# Editing a nanobody against Ferp_1096

An aspartate on a loop is the most distinctive residue of this site on Ferp_1096, a UPF0248 protein from Archaeoglobales. The starting nanobody surrounds it with arginines and polar side chains, while its CDR3 loop pairs with the neighbouring strand, backbone to backbone.

Target: MRKYSLRDLINKVIWHPELDRKKLEIRFIDRPEGVSAIRGDEIEEVGHKFVFAHVPIPYHRIVEVRYDGKVIWRKGEKVDLSRI

Starting nanobody: DVQLVESGGGLVQPGGSLRLSCAASGRSISGDAMGWFRQAPGKAREFVVAINKYGDTLDAVSLEGRFTISRDNAKNTVYLQINSLRPEDTAVYYCASLRIKSGRVTSNLGRYDYWGQGTLVTVSS

The two are predicted to dock like this:
Amino acid sequence: MRKYSLRDLINKVIWHPELDRKKLEIRFIDRPEGVSAIRGDEIEEVGHKFVFAHVPIPYHRIVEVRYDGKVIWRKGEKVDLSRI
Amino acid sequence: DVQLVESGGGLVQPGGSLRLSCAASGRSISGDAMGWFRQAPGKAREFVVAINKYGDTLDAVSLEGRFTISRDNAKNTVYLQINSLRPEDTAVYYCASLRIKSGRVTSNLGRYDYWGQGTLVTVSS
Repeated sequence: MRKYSLRDLINKVIWHPELDRKKLEIRFIDRPEGVSAIRGDEIEEVGHKFVFAHVPIPYHRIVEVRYDGKVIWRKGEKVDLSRI
Repeated sequence: DVQLVESGGGLVQPGGSLRLSCAASGRSISGDAMGWFRQAPGKAREFVVAINKYGDTLDAVSLEGRFTISRDNAKNTVYLQINSLRPEDTAVYYCASLRIKSGRVTSNLGRYDYWGQGTLVTVSS
């Protein structure tokens, strides 16, 4: 059974014809302390080590991903593509 | 380049509700990320809630959803609704703005460029 990455989850939302990238939200650690969130339509590139949305966002800083207001992944969870 | 003035603070009973206002002048804040922060006596300023230009919000998990931000761009104003008030909510509440091209919303107080003078909320114990 293939293990899916956070990159796979984000790519599914961005490229799937029935999903709306404007409903994707990525929450990430914003140093020195705090969290930032950015919407999927701000994503310019889904790279190997990071998501680029005006600035590089390394996957290890991403703490939560939401679609249409619903949490679809939290840090420490396995990626589950069936939730979207 | 923007001036922010908070209002609506005062003395309230535990379990009560209060709505704070943040009126902006000098320019439109419709494109800004806006945030509410608070500072209790002897403590560091802490994040409460924020809202981006699209209306998406970010709230402090520790506040259990009791704090709701909204914006009225026609009035150039941001609001903070505080419900189920507790004595530990006693603090000076600050409005802040971040002029940014993206729809980023953040709890990082160091990102915010402009700040109001604050409004005091006192919850009787």

All structures here are computed, and each statement about binding is a prediction from a modelled interface, not a measurement. Numbering runs sequentially along each chain, without an antibody scheme. Every edit is made in the nanobody, and each variant is compared with the parent, the best design so far.

## Threonine 57 to glutamate, arginine 104 to asparagine, threonine 106 to histidine

How do polar swaps across CDR2 and CDR3 fare?

Prediction: The variant ranks far worse, with no reliable pose. In the parent, Arg104 forms a salt bridge with target Asp30, Thr106 hydrogen-bonds to Asp30, Val35 and Ser36, and Thr57 grazes Glu25. Disturbing this network may be costly, but no single edit can be blamed.

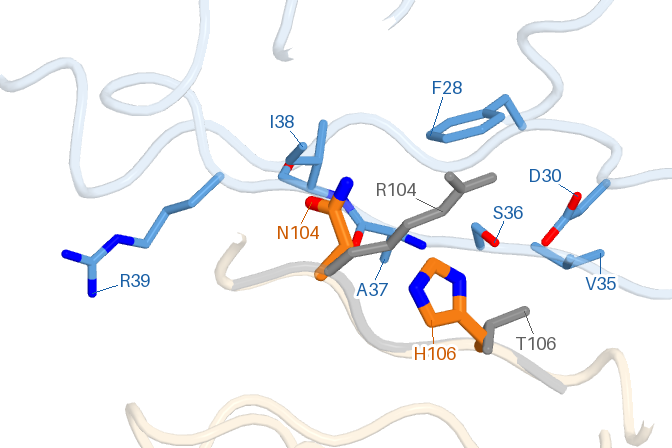
Arginine 104 to asparagine and threonine 106 to histidine, overlaid on the parent's pose near target Asp30 and Ser36, with old side chains gray, new ones orange and target residues blue. Here and below, any dashes link polar atoms that lie close in one sampled model; the text goes by what most predictions agree on, which may be fewer bonds.

## Aspartate 56 to glutamate

What does a longer acid do in CDR2?

Prediction: This edit is predicted to weaken binding, and the pose becomes uncertain. Asp56 only brushes target Arg39, so its contacts leave the decline unexplained.

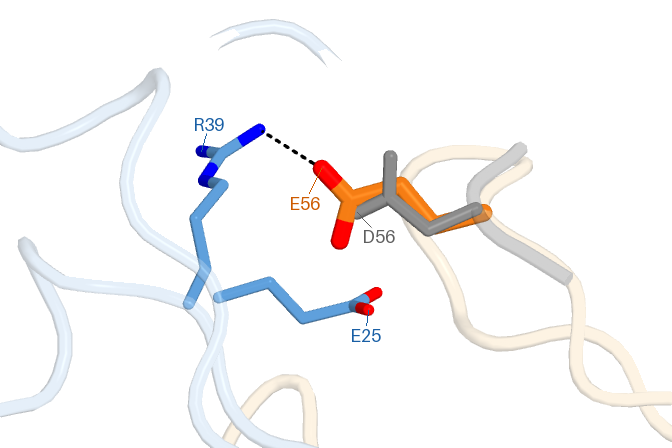
Aspartate 56 to glutamate, near target Glu25 and Arg39.

## Valine 105 to leucine

What about a larger aliphatic residue in CDR3?

Prediction: The modelled interface deteriorates, leaving no dependable pose. Val105 rests against target Ala37, and their backbones hydrogen-bond. Leucine branches farther from the backbone and may fit less comfortably.

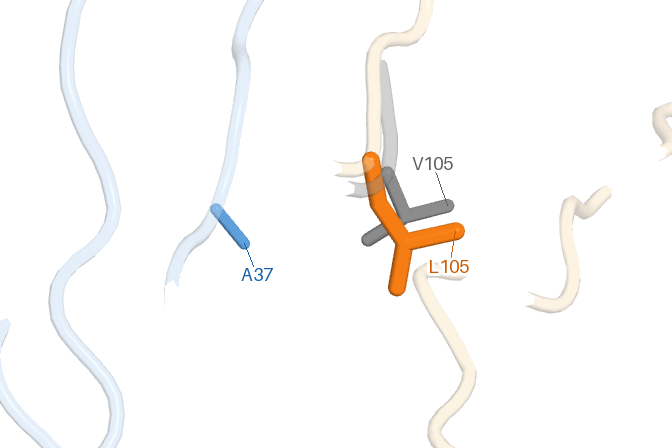
Valine 105 to leucine, beside target Ala37.

## Glycine 103 to proline, arginine 104 to methionine, arginine 111 to histidine

How does a stiffer, less charged CDR3 compare?

Prediction: It is predicted to bind far worse and cannot be placed confidently. Gly103's backbone bonds to target Glu42, and both arginines pair with Asp30. The edits put all these contacts at risk together.

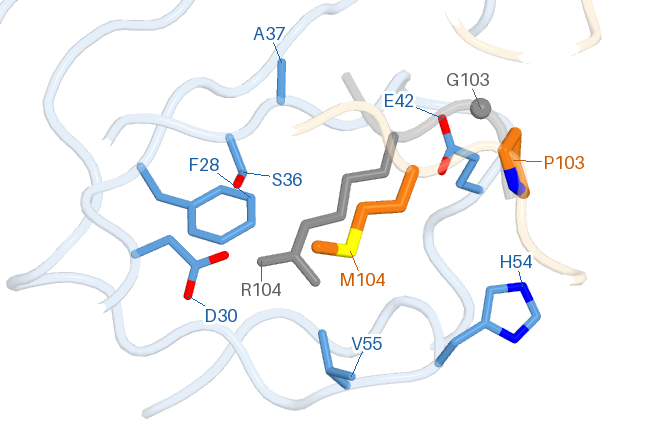
Glycine 103 to proline and arginine 104 to methionine, near target Asp30, Ser36 and Glu42.

## Valine 105 to tyrosine

What happens with an aromatic ring here?

Prediction: The modelled interface improves greatly, and this variant becomes the parent. Tyr105 keeps valine's backbone bond and packing with target Ala37, and also lies against Glu25 and hydrogen-bonds to it. That reach and polar tip probably outweigh the costs: binder Asp56 now sits near the like-charged Glu25, and binder Asn108 loses its bond to Asp30's backbone.

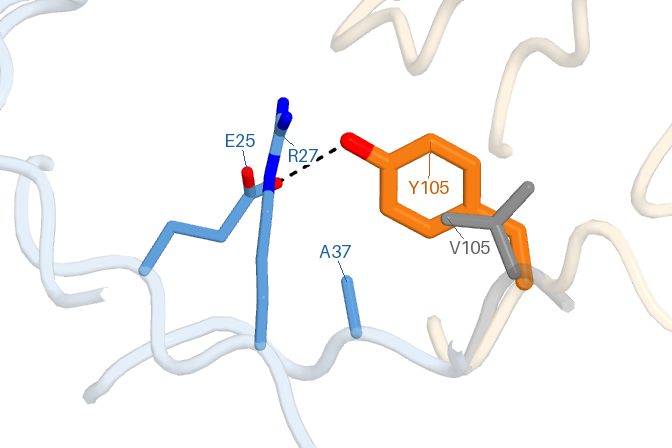
Valine 105 to tyrosine, with target Glu25, Arg27 and Ala37.

## Tyrosine 105 to isoleucine

How does a branched hydrocarbon compare with the ring?

Prediction: It ranks far worse. Ile105 retains the backbone bond to target Ala37 but loses the packing and the Glu25 hydrogen bond. Binder Thr57 and Thr106 also lose bonds, to target Arg27 and Val35. A new salt bridge from binder Asp56 to target Arg39 apparently cannot compensate.

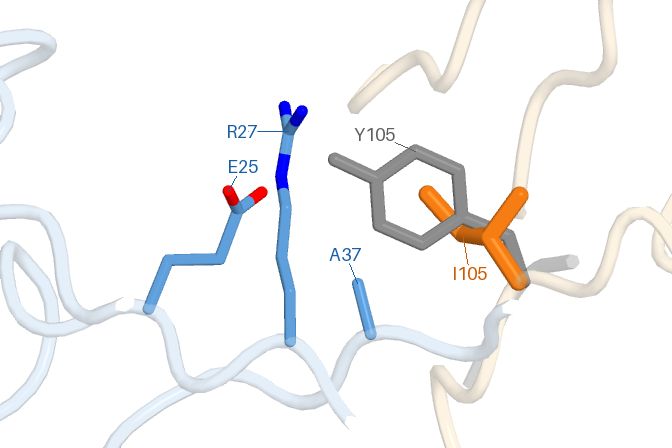
Tyrosine 105 to isoleucine, with target Glu25, Arg27 and Ala37.

## Tyrosine 54 to phenylalanine, serine 102 to arginine, tyrosine 105 to phenylalanine

What follows from trading hydroxyls for plain rings and a charge?

Prediction: Modelled binding weakens sharply, and no clear pose emerges. Binder Tyr54 leans on target Arg39, while Ser102 skims target Glu42 and His54. Phe105 cannot supply tyrosine's hydrogen bond to Glu25, though the other edits may contribute too.

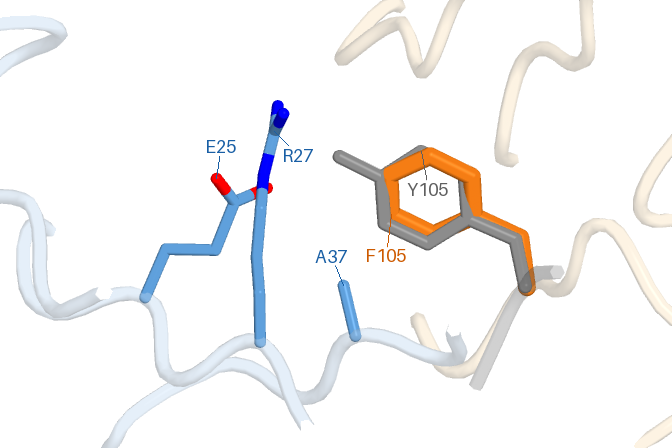
Tyrosine 105 to phenylalanine, with target Glu25, Arg27 and Ala37.

## Aspartate 56 to glutamate, alongside Tyr105

How does the longer acid behave in this parent?

Prediction: The variant ranks worse. Like aspartate, glutamate sits close to target Glu25, so any repulsion presumably persists. The contacts do not show why it fares less well.

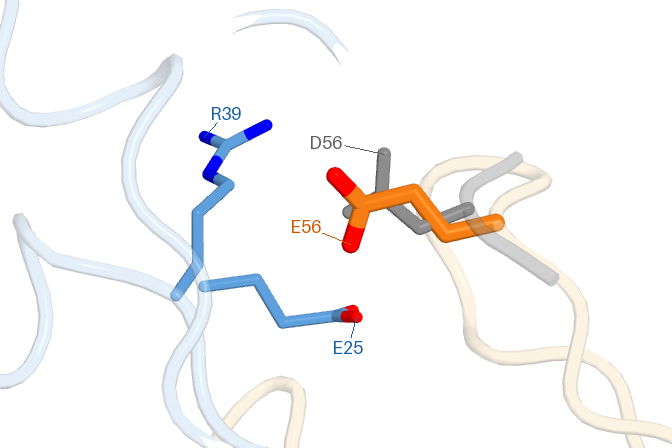
Aspartate 56 to glutamate, near target Glu25 and Arg39.

## Leucine 109 to histidine

What does a polar ring do later in CDR3?

Prediction: The modelled interface deteriorates badly, without a trustworthy pose. Leu109 hardly meets target Glu33, which explains little; it might instead support the loop's shape.

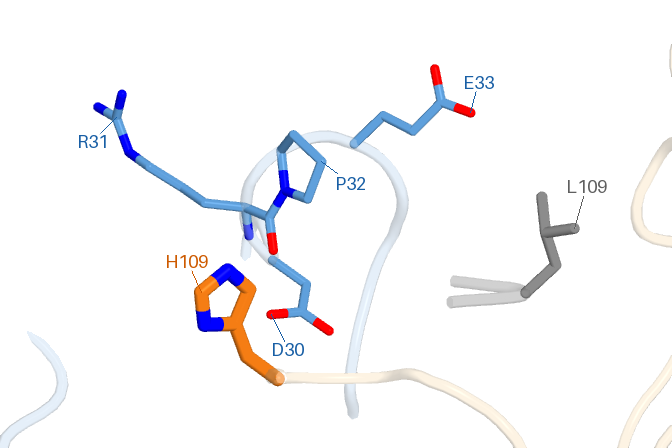
Leucine 109 to histidine, overlaid on the parent's pose near target Pro32 and Glu33.

## Glycine 103 to proline

What does this CDR3 edit do alone?

Prediction: It is predicted to weaken binding greatly, and the pose is unresolved. Gly103's backbone hydrogen-bonds to target Glu42. Proline has no amide hydrogen to donate and restricts the backbone, either of which could explain the loss.

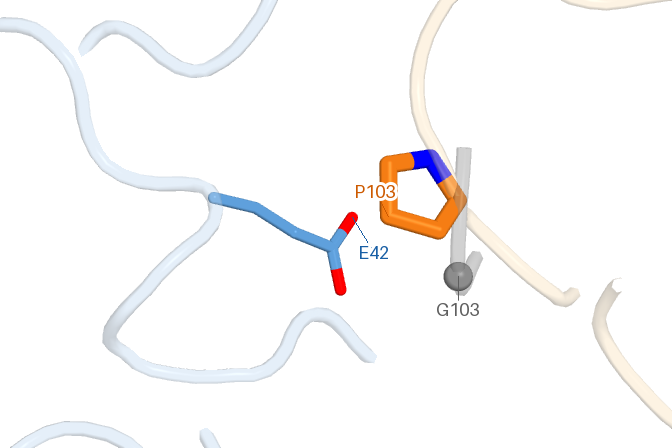
Glycine 103 to proline, beside target Glu42.

## Serine 102 to lysine, tyrosine 105 to tryptophan, arginine 111 to proline

How does CDR3 respond to a relocated charge and a larger ring?

Prediction: The variant ranks far worse, with no convincing pose. Ser102 contributes little contact, but the other edits remove Arg111's charge beside target Asp30 and Tyr105's hydroxyl beside Glu25. Their effects cannot be separated.

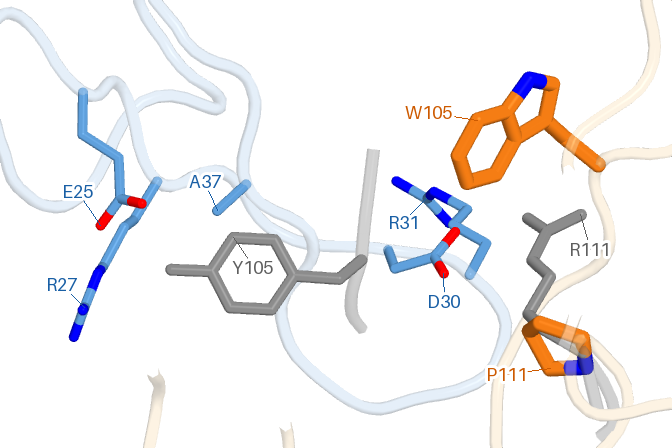
Tyrosine 105 to tryptophan and arginine 111 to proline, overlaid on the parent's pose near target Glu25 and Asp30.

## Threonine 57 to glutamate, serine 102 to threonine, serine 107 to lysine

What comes of enlarging these small polar residues?

Prediction: Predicted binding is far worse, and the placement is uncertain. Thr57's backbone bonds to target Arg27, Ser107 bonds to Val35's backbone, and Ser102 is peripheral. Longer, charged side chains might disturb these close approaches, though no edit is isolated.

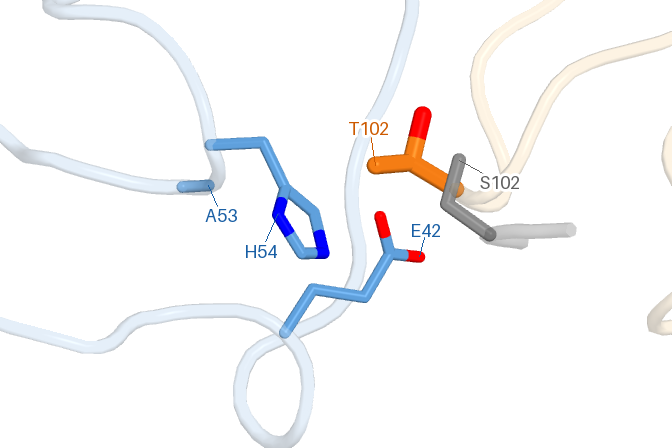
Serine 102 to threonine, near target Glu42, Ala53 and His54.

## Tyrosine 54 to histidine, glycine 103 to arginine, arginine 104 to tyrosine

How does rearranging rings and charge across both loops fare?

Prediction: The modelled interface deteriorates severely and yields no firm pose. In this parent, Tyr54 contacts target Arg39, and Arg104 lies against Phe28, Ser36 and Ile38. Crowding Gly103's approach to target Glu42 is one possible cause among several.

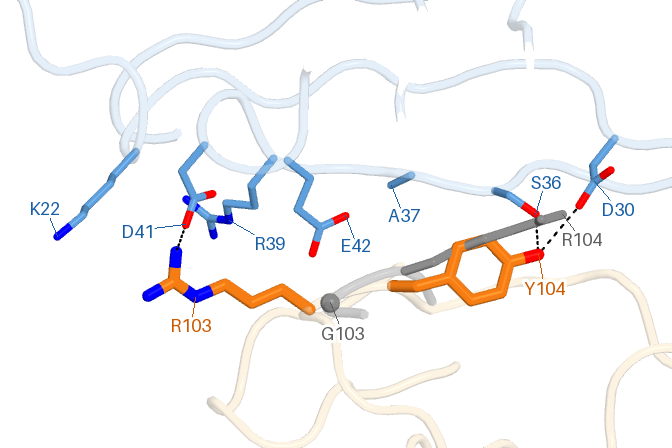
Glycine 103 to arginine and arginine 104 to tyrosine, near target Ser36, Arg39 and Glu42.

## Serine 107 to glutamate

What does an acid do where CDR3 meets the strand?

Prediction: It ranks far worse. Glu107 preserves serine's bonds to target Val35 and adds packing on Gly34 and Val35, while binder Thr106 loses its bond to Asp30. Extra negative charge may suit this acidic loop poorly, despite the added contact.

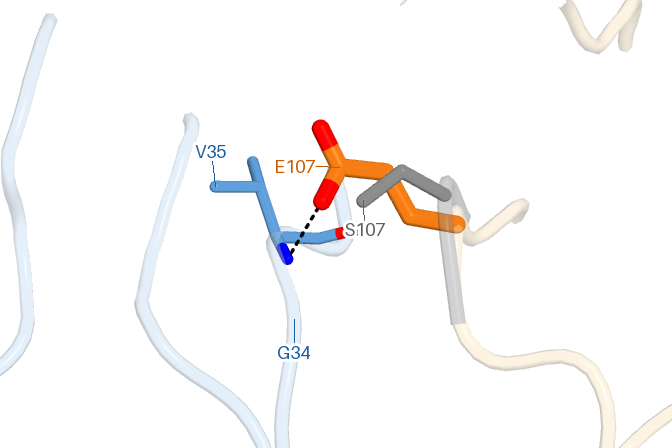
Serine 107 to glutamate, beside target Gly34 and Val35.

## Leucine 58 to glutamate

What if a CDR2 hydrocarbon becomes an acid?

Prediction: The variant is predicted to bind far worse and has no settled pose. Leu58 rests on target Arg27. Although glutamate offers the opposite charge, arginine's long side chain also provides a packing surface, which leucine probably uses better.

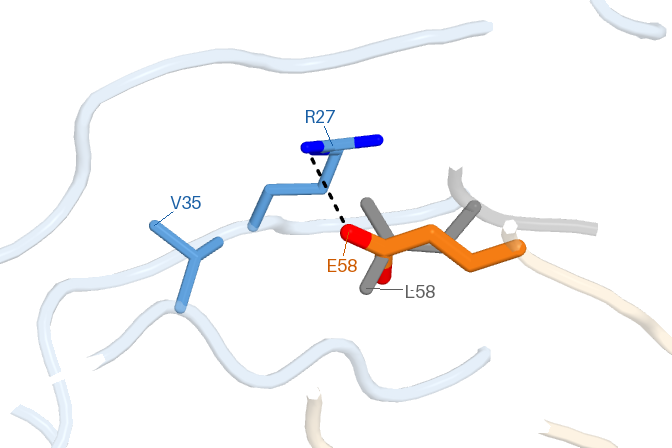
Leucine 58 to glutamate, near target Arg27 and Val35.

## Threonine 106 to tyrosine

How does a bulkier hydroxyl-bearing residue fare in CDR3?

Prediction: Modelled binding weakens greatly, with no credible pose. Thr106 nestles against target Ser36 and hydrogen-bonds to Asp30, Val35 and Ser36. Tyrosine's hydroxyl likely sits too far out to do the same.

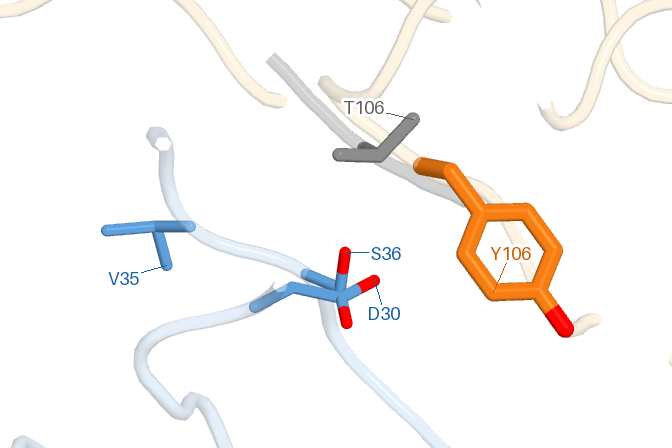
Threonine 106 to tyrosine, with target Asp30, Val35 and Ser36.

## Aspartate 56 to tyrosine, serine 102 to histidine, arginine 104 to methionine

What comes of removing charges and adding rings?

Prediction: The variant ranks better and becomes the parent. Tyr56 removes the like charge near target Glu25 and packs on Arg39. His102 settles against target His54, which serine scarcely reached. Met104 keeps arginine's packing on target Ser36 and Ile38, but not Phe28. Meanwhile, binder Tyr54 leaves Arg39 and Thr106 loses its Asp30 bond. Less repulsion and new packing plausibly explain the gain, but no edit earns individual credit.

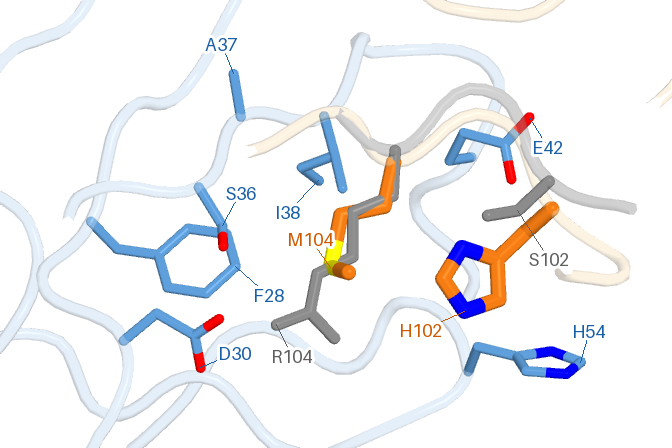
Serine 102 to histidine and arginine 104 to methionine, near target Ser36, Ile38 and His54.

## Asparagine 52 to tryptophan, threonine 106 to valine, serine 107 to tryptophan

How do more hydrophobic residues fare in both loops?

Prediction: The modelled interface deteriorates steeply, and the pose is indeterminate. Asn52 only grazes target Arg39. Valine lacks the hydroxyl Thr106 offers target Ser36, and tryptophan may crowd Ser107's place beside Val35, but the causes remain entangled.

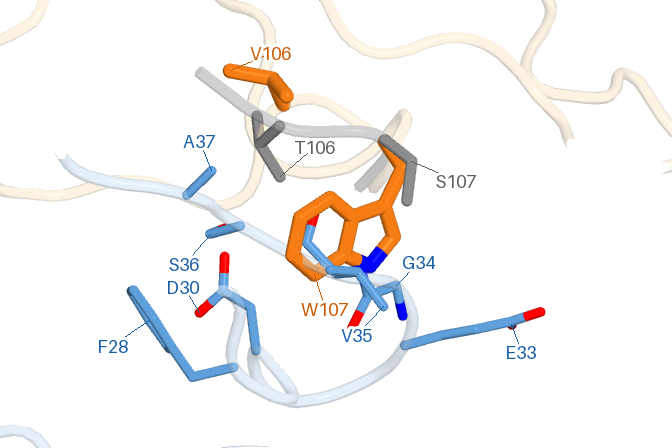
Threonine 106 to valine and serine 107 to tryptophan, overlaid on the parent's pose near target Val35 and Ser36.

## What the target asks of a binder

The best design carries Tyr56, His102, Met104 and Tyr105. It ranks far better than the start, and its predicted interface is moderately confident.

Final nanobody: DVQLVESGGGLVQPGGSLRLSCAASGRSISGDAMGWFRQAPGKAREFVVAINKYGYTLDAVSLEGRFTISRDNAKNTVYLQINSLRPEDTAVYYCASLRIKHGMYTSNLGRYDYWGQGTLVTVSS

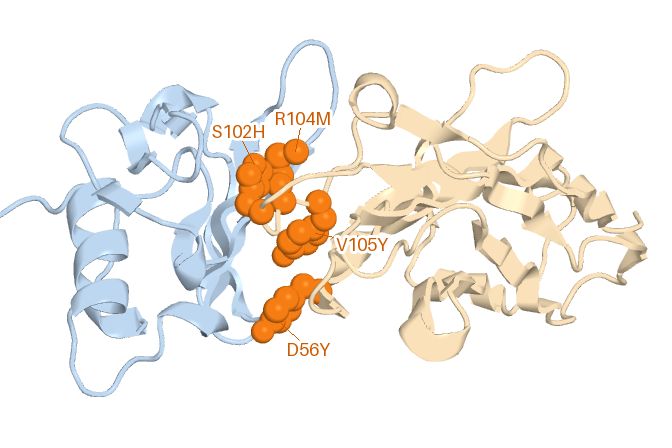
The final complex, with the target pale blue, the binder pale orange and side chains that differ from the start as orange spheres.

The predictions favor a CDR3 paired with the backbone of target Val35 and Ala37. The clearest preference is for tyrosine at binder position 105, where it reaches target Glu25. Around it, they favor glycine at 103 beside target Glu42, and small hydroxyl-bearing residues at 106 and 107. Binder Asn108 bonds to the target loop's backbone, and Arg111 supplies the salt bridge to Asp30, though neither is edited alone.

On the flanks, the models favor uncharged packing: binder Leu58 on target Arg27 and, supported only as a group, Tyr56 on Arg39, His102 on His54, and Met104 on Ser36 and Ile38. They disfavor glutamate at binder positions 56, 58 and 107, proline at 103, aliphatic residues at 105, a bulky ring at 106, and histidine in place of Leu109.